# Substitutions in a minibinder against a fungal phosphoesterase domain

The target is an A-kinase anchor protein 7-like phosphoesterase domain-containing protein from Ceratobasidiaceae, possibly just one domain of it. The binding site combines a helical face of hydrophobic and basic side chains with arginine-rich loops and a few strand residues.

Target sequence: MDGFSGICLARNLRVAVLASKMAEATGHTNNHLGRRENRGDPKRPWKGRGGTTASPIARERPTHFISIPLDHVVSFTTQVSQFTDTLLAASPPITGLDRSIIISPNRLHLTLGVMNLTTEEHESRGPLADSSQGGTDSKSSRKTVAEALALLHSLKPYVESTLQGQPLQLCLDEFAVMKRSPSGEADVMYVGPTPGRPKAEEHTRSVDVITNINKTFIENGFITDTRPLKLHCTVINTSHRKTAQGGRTRRTPFSMSQIEEFLTQNPHTAGTLLSPEGLLSIRELNICRMGSRDKFGRYVKAGGIAW

Starting 68-residue minibinder: SDFETLEDIFREMFDIVLEADDDGLDLPPEPLRIFRRFFRRLFDKIYDYAQDDDLLEEFDRVYRFLFR

Folding the sequences together gives this model.
Amino acid sequence: MDGFSGICLARNLRVAVLASKMAEATGHTNNHLGRRENRGDPKRPWKGRGGTTASPIARERPTHFISIPLDHVVSFTTQVSQFTDTLLAASPPITGLDRSIIISPNRLHLTLGVMNLTTEEHESRGPLADSSQGGTDSKSSRKTVAEALALLHSLKPYVESTLQGQPLQLCLDEFAVMKRSPSGEADVMYVGPTPGRPKAEEHTRSVDVITNINKTFIENGFITDTRPLKLHCTVINTSHRKTAQGGRTRRTPFSMSQIEEFLTQNPHTAGTLLSPEGLLSIRELNICRMGSRDKFGRYVKAGGIAW
Amino acid sequence: SDFETLEDIFREMFDIVLEADDDGLDLPPEPLRIFRRFFRRLFDKIYDYAQDDDLLEEFDRVYRFLFR
């Protein structure tokens, strides 16, 4: 018969169920517990208070990131591609794994932080660029791409001196997942340094430099995420999942348990990729536009430093 | 339960919002208010779930849908 009414009803049910779960996950914290005076942080009337939304200024949508590019370290990109190609060719197939969720070699990198930056075009147009928004005060509070690049360039002498003119030298010796469900599923696999394993002095020095760059950008108000920096190079992410036609589909996780089983039965697969003695050498740090692609599929650089 | 992890909740939120956005439909006001609160409180974790330094079209669409 007619399924259109059933589709609308099913969506409304899904919405209600999810809203209930969200309320549980955030708690009905202000209902019956000894709630503190939430006052609601309305002390900062930055956005017309009482408006429809109040995104925290510190958590606005990111636009740019600081990158250690790995896409031109050919030995690394080749080994990562060989590893993921081997997983894709597994028999039986690994559940939830397909090429659409494999990160392109041209996009492999390490992130030092994400930022919400305005372009020089907006700043050069003056406050009238957002005339519908009354834009005068918003310009004075925004960080720009030019300011972020100036800070990065000011750190070049520190980088050169601390590294004694050598490249960053990093050991990425472990595949891991960000979160593993009880059923052995995951959304993100990455390569990174094994926690707690002794590393070469060059790696430790490089991590110290990277950590200090992140801290400097936090202290100057560019990076608002203050969580400890976790060096990781994403190689699989279900957020990229596409149909065979390239269309959007559900973000079905992949089976990490089946990957682990495959690696147990094929132990050379992991051993050939990640040498504990191997150090990746990188001589540049870039500020890249998020989601950008040049004609080769690489991130578009706003600028950077090299040494 | 179908929602054993926060990531299960994030996945369903993305699916619901993007389906509604594709269809040009809104969410009812009460659920929408709850989705906004949830997104604001868990922004960093939702970002980590959705992001690999691509400004994913879907993350941007969900953000704009909720806070337009």

Every structure and binding effect here is computed rather than measured.

Initially, binder helices 1 and 2 rest against target V15, L18, A19 and M22, while acidic side chains pair with target arginines. Each step modifies the parent sequence, meaning the best design so far, and is compared with it. Residues belong to the binder unless marked as the target's.

## Step 1: E12R

What does reversing this charge in helix 1 do?

Result: E12R is predicted to be tolerated, with no clear gain, and is not kept. Salt bridges to target R14 and R250 disappear, and the arginine lies near the like-charged target K21 while still touching target L18. The binder shifts, and new hydrogen bonds from D52 to target T234 and N237 may compensate.

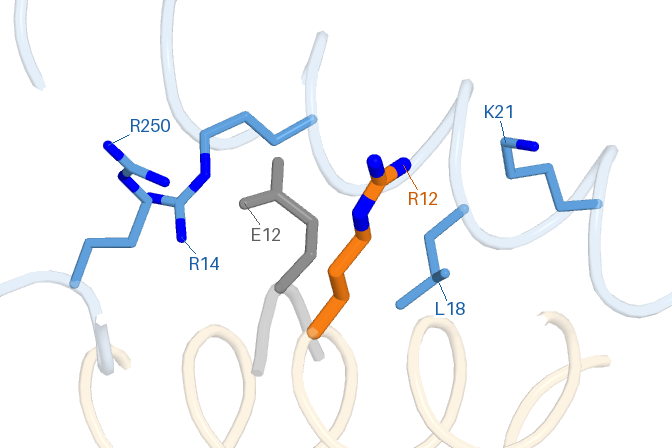
E12R, with the old side chain gray, the new one orange, and target R14, L18, K21 and R250 blue. Each close-up shows one of several predicted models, with close polar atoms joined by dashes; some don't hold up in repeat predictions, and the text doesn't count them.

## Step 2: M13W/A50I

How do larger hydrophobic residues in helices 1 and 2 fare?

Result: M13W/A50I is predicted to be severely damaging and is dropped. In the parent sequence, M13 touches target M22, and A50 has no consistent target partner. The variant has no reliable modelled placement; crowding at either position is plausible but unproven.

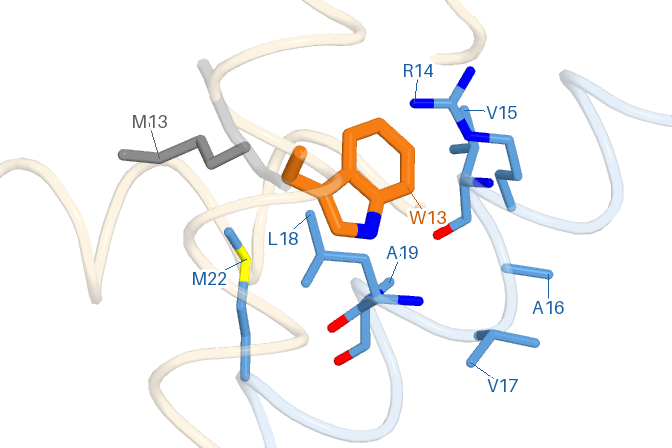
M13W overlaid on the earlier pose, near target V15, L18, A19 and M22.

## Step 3: A50E/L66N

What follows from adding polar groups to helices 2 and 3?

Result: With A50E/L66N, predicted affinity is far lower, so the parent sequence stands. Neither original residue steadily touches the target, and the variant's placement is uncertain, so contacts offer no explanation. Replacing nonpolar side chains may disturb the binder's own fold.

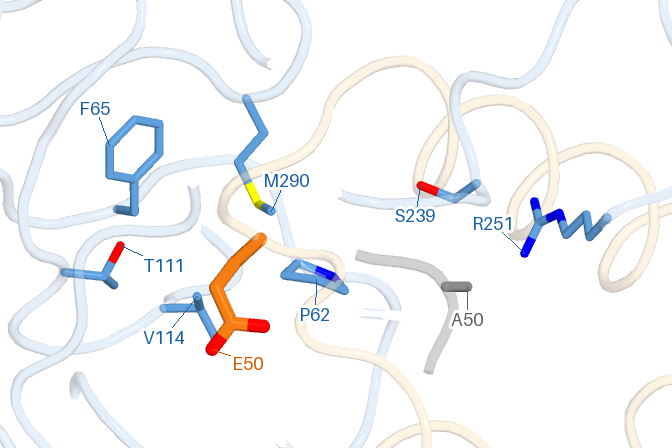
A50E overlaid on the earlier pose, near target P62, F65, V114 and M290.

## Step 4: L18T/E19R

How does binding respond to changing these helix 1 neighbours?

Result: L18T/E19R is expected to be a much weaker binder and is discarded. Originally, binder L18 lies against target R248, and E19 pairs with target R14. No dependable pose emerges. Arginine could turn attraction into repulsion, while threonine could weaken packing or the helix.

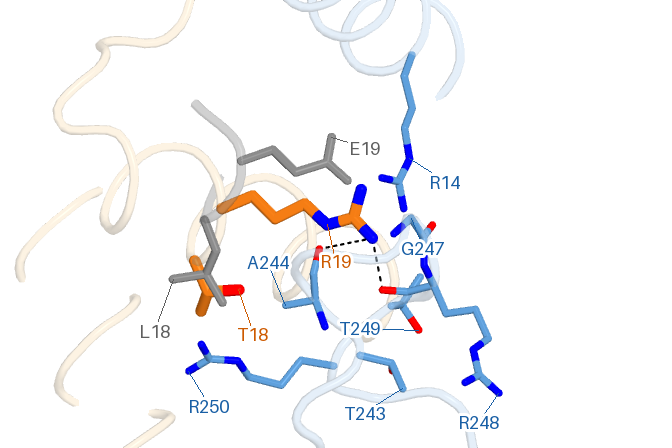
L18T/E19R with target R14, R248, T249 and R250.

## Step 5: L18Y/Y47I

What if helix 1 gains an aromatic ring and helix 2 gives one up?

Result: L18Y/Y47I is predicted to impair binding greatly and is not adopted. The substitutions replace the leucine beside target R248 and the tyrosine against target P62, V114 and M290. Isoleucine may cover that nonpolar patch poorly, but the new contacts are uncertain and either substitution could be responsible.

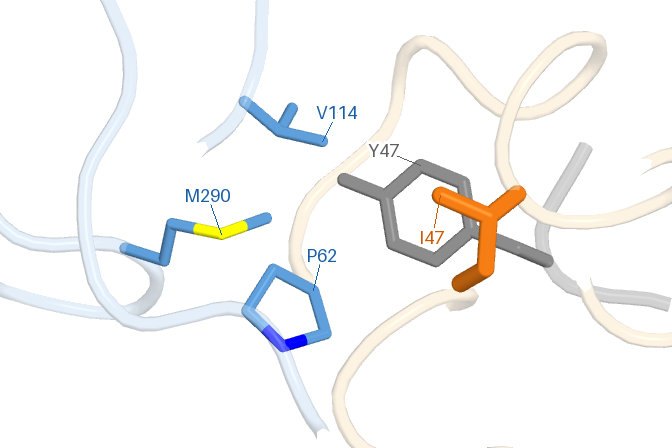
Y47I overlaid on the earlier pose, with target P62, V114 and M290.

## Step 6: F35N/D54M

What happens with asparagine in helix 2 and methionine in the following loop?

Result: Predicted binding of F35N/D54M is far weaker, and the pair is dropped. F35 sits against target V15, L18, A19 and M22; D54 forms salt bridges with target R107 and R293 and a hydrogen bond with target Y299. The variant cannot be placed reliably, but losing either hydrophobic cover or charge pairing could be costly.

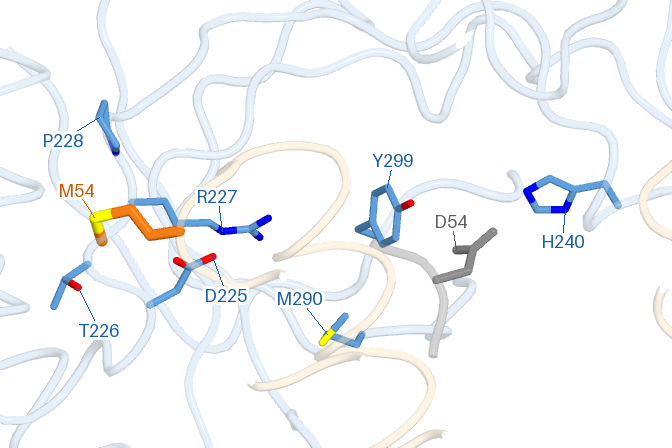
D54M overlaid on the earlier pose, near target R227, H240, M290 and Y299.

## Step 7: M13L/K45E

What comes of leucine in helix 1 and a charge reversal in helix 2?

Result: M13L/K45E is predicted to improve binding and becomes the parent sequence. L13 keeps methionine's contact with target M22 and adds target L18. Where K45 had no steady partner, E45 forms a salt bridge with target R44. Either gain, or both, may contribute.

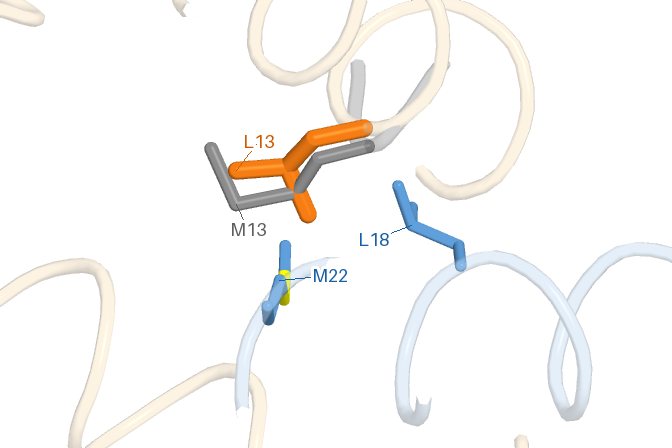
M13L with target L18 and M22.

## Step 8: I9F/E58D

How do a ring in helix 1 and a shorter acid in helix 3 perform?

Result: I9F/E58D has higher predicted affinity, and both substitutions carry forward. Position 9 retains target K21 and M22 and trades target L18 for target A25. The salt bridge from position 58 moves from target R251 to target R250. The ring may suit this helical surface, but the binder also shifts, and neither substitution is tested alone.

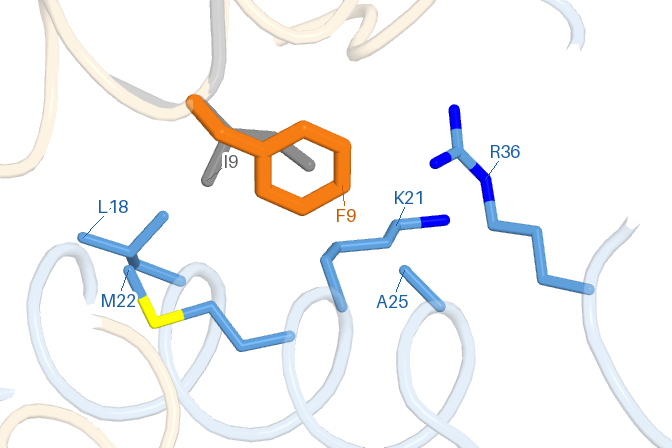
I9F near target L18, K21, M22 and A25, with the old binder overlaid on the new pose.

## Step 9: L25E

What does an acid do in the loop after helix 1?

Result: L25E is predicted to be advantageous and joins the parent sequence. Leucine only grazes target R11, whereas glutamate forms a salt bridge with it, and A20 now touches the same arginine. Charge complementarity probably explains the gain.

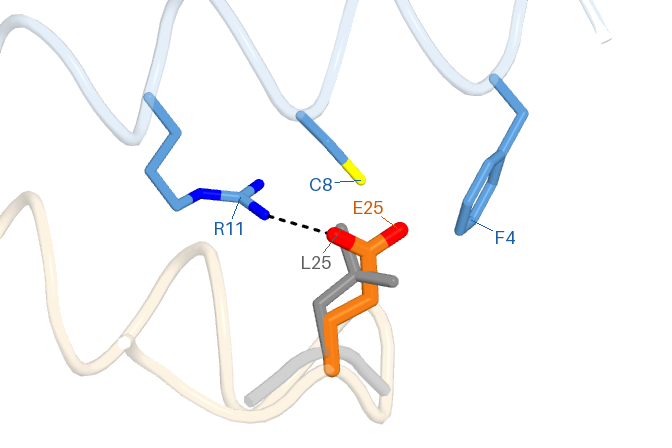
L25E with target F4, C8 and R11.

## Step 10: R41Y/L42Y

What is the effect of adjacent tyrosines in helix 2?

Result: R41Y/L42Y leaves predicted affinity about unchanged and is not kept. Before, R41 brushes target T26 and L42 rests on target W46. Afterwards, Y41 lightly touches target N30 and N31, while Y42 skims target T26, L33 and G34. These glancing contacts seem to offer no net benefit.

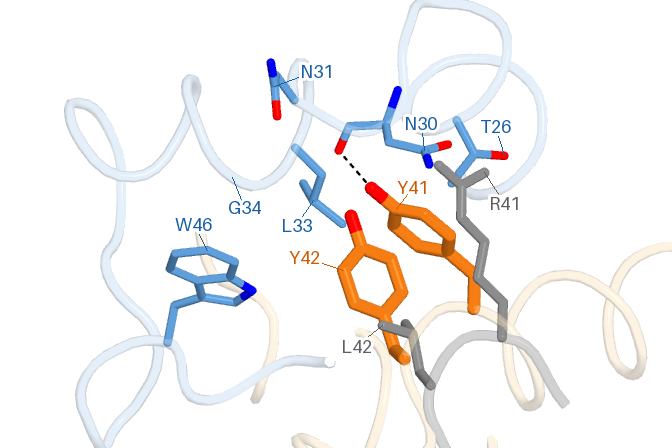
R41Y/L42Y with target T26, N30, N31, L33, G34 and W46.

## Step 11: E12I/I16F

How does a more hydrophobic helix 1 fare?

Result: E12I/I16F is predicted to be highly damaging and is discarded. Position 12 keeps target L18 but loses its salt bridge to target R14. Like isoleucine, F16 contacts target R14, V15 and L18, yet L13 and I34 lose contacts with that target helix. Since step 1 tolerates losing E12, the bulkier F16 is a suspect, though it is never tested alone.

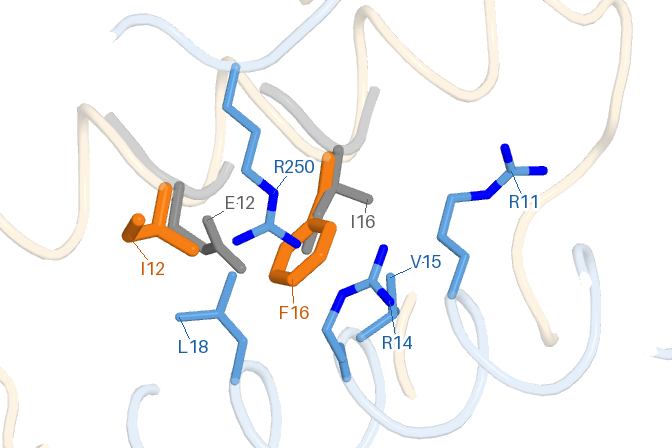
E12I/I16F with target R11, R14, V15, L18 and R250.

## Step 12: R41A

What happens when this helix 2 arginine becomes alanine?

Result: R41A is expected to be a far weaker binder, so arginine stays. A faint contact with target T26 gives way to one with target W46. The binder shifts, and D44 and Y47 lose packing against target R59. The local contacts do not explain so large an effect.

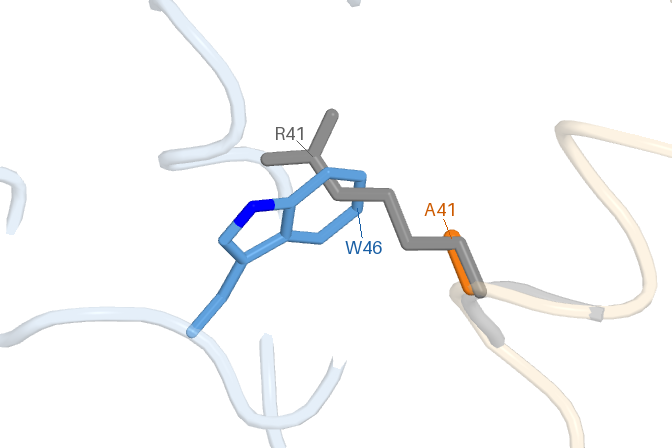
R41A near target W46, with the old binder overlaid on the new pose.

## Step 13: R41K/L42F

What about lysine and phenylalanine at these helix 2 positions?

Result: For R41K/L42F, predicted binding is weaker, and the parent sequence is retained. K41 settles against target T26, while F42 keeps target W46 and adds target K47 and G48. These fuller contacts do not account for the decline.

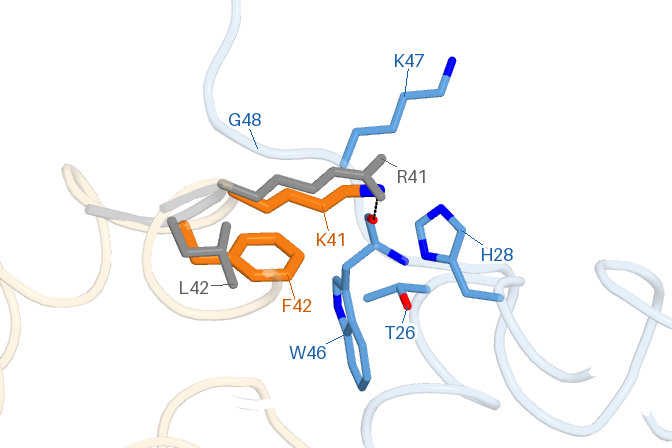
R41K/L42F with target T26, H28, W46, K47 and G48.

## Step 14: R41M

How does a long, uncharged side chain behave here?

Result: R41M is predicted to impair binding sharply and is dropped. Where arginine just reaches target T26, methionine lies against target T26 and K47 and makes a backbone hydrogen bond with target G48. However, the binder moves and E7 loses its salt bridge to target K179. As with alanine, the cost may lie in repositioning.

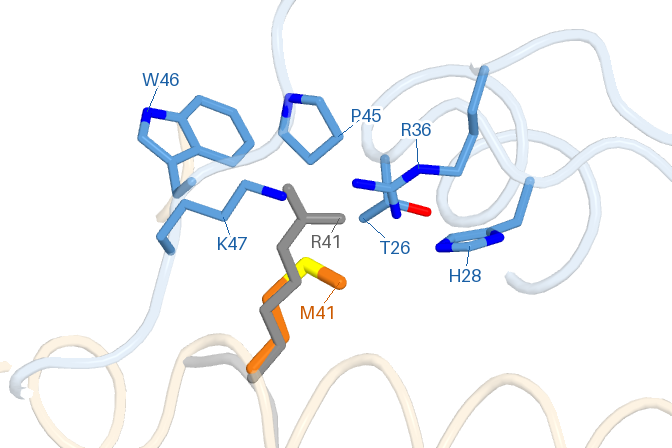
R41M near target T26, W46 and K47, with the old binder overlaid on the new pose.

## What the target wants from a binder

The best design carries I9F/M13L/L25E/K45E/E58D and is expected to be a much stronger binder than the starting design, with a confidently modelled interface.

Final sequence: SDFETLEDFFRELFDIVLEADDDGEDLPPEPLRIFRRFFRRLFDEIYDYAQDDDLLEDFDRVYRFLFR

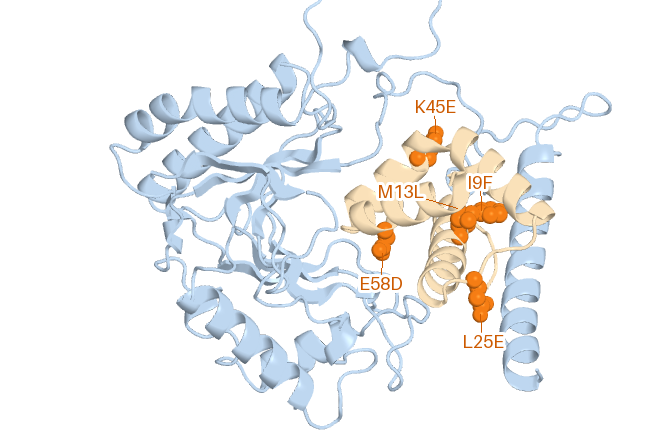
The final complex, with the target pale blue, the binder pale orange and side chains that differ from the start as orange spheres.

The predictions favor a hydrophobic face of F9, L13, I16, P31, I34, F35 and F38 against the target helix bearing V15, L18, A19 and M22, with Y47 against target P62. Around these, they favor acids facing arginines: E19 with target R14, D23 and E25 with target R11, and D58 now with target R248. Only E25 shows its benefit in isolation, and the E45 salt bridge is absent from the final model.

They also favor keeping R41 despite its sparse contacts, although tyrosine is tolerated there alongside Y42. They argue against alanine or methionine at 41. Less certainly, because the substitutions come in pairs, they argue against bulky rings at 13 or 16, a positive charge at 19, a polar residue at 35, isoleucine at 47 and larger residues at 50.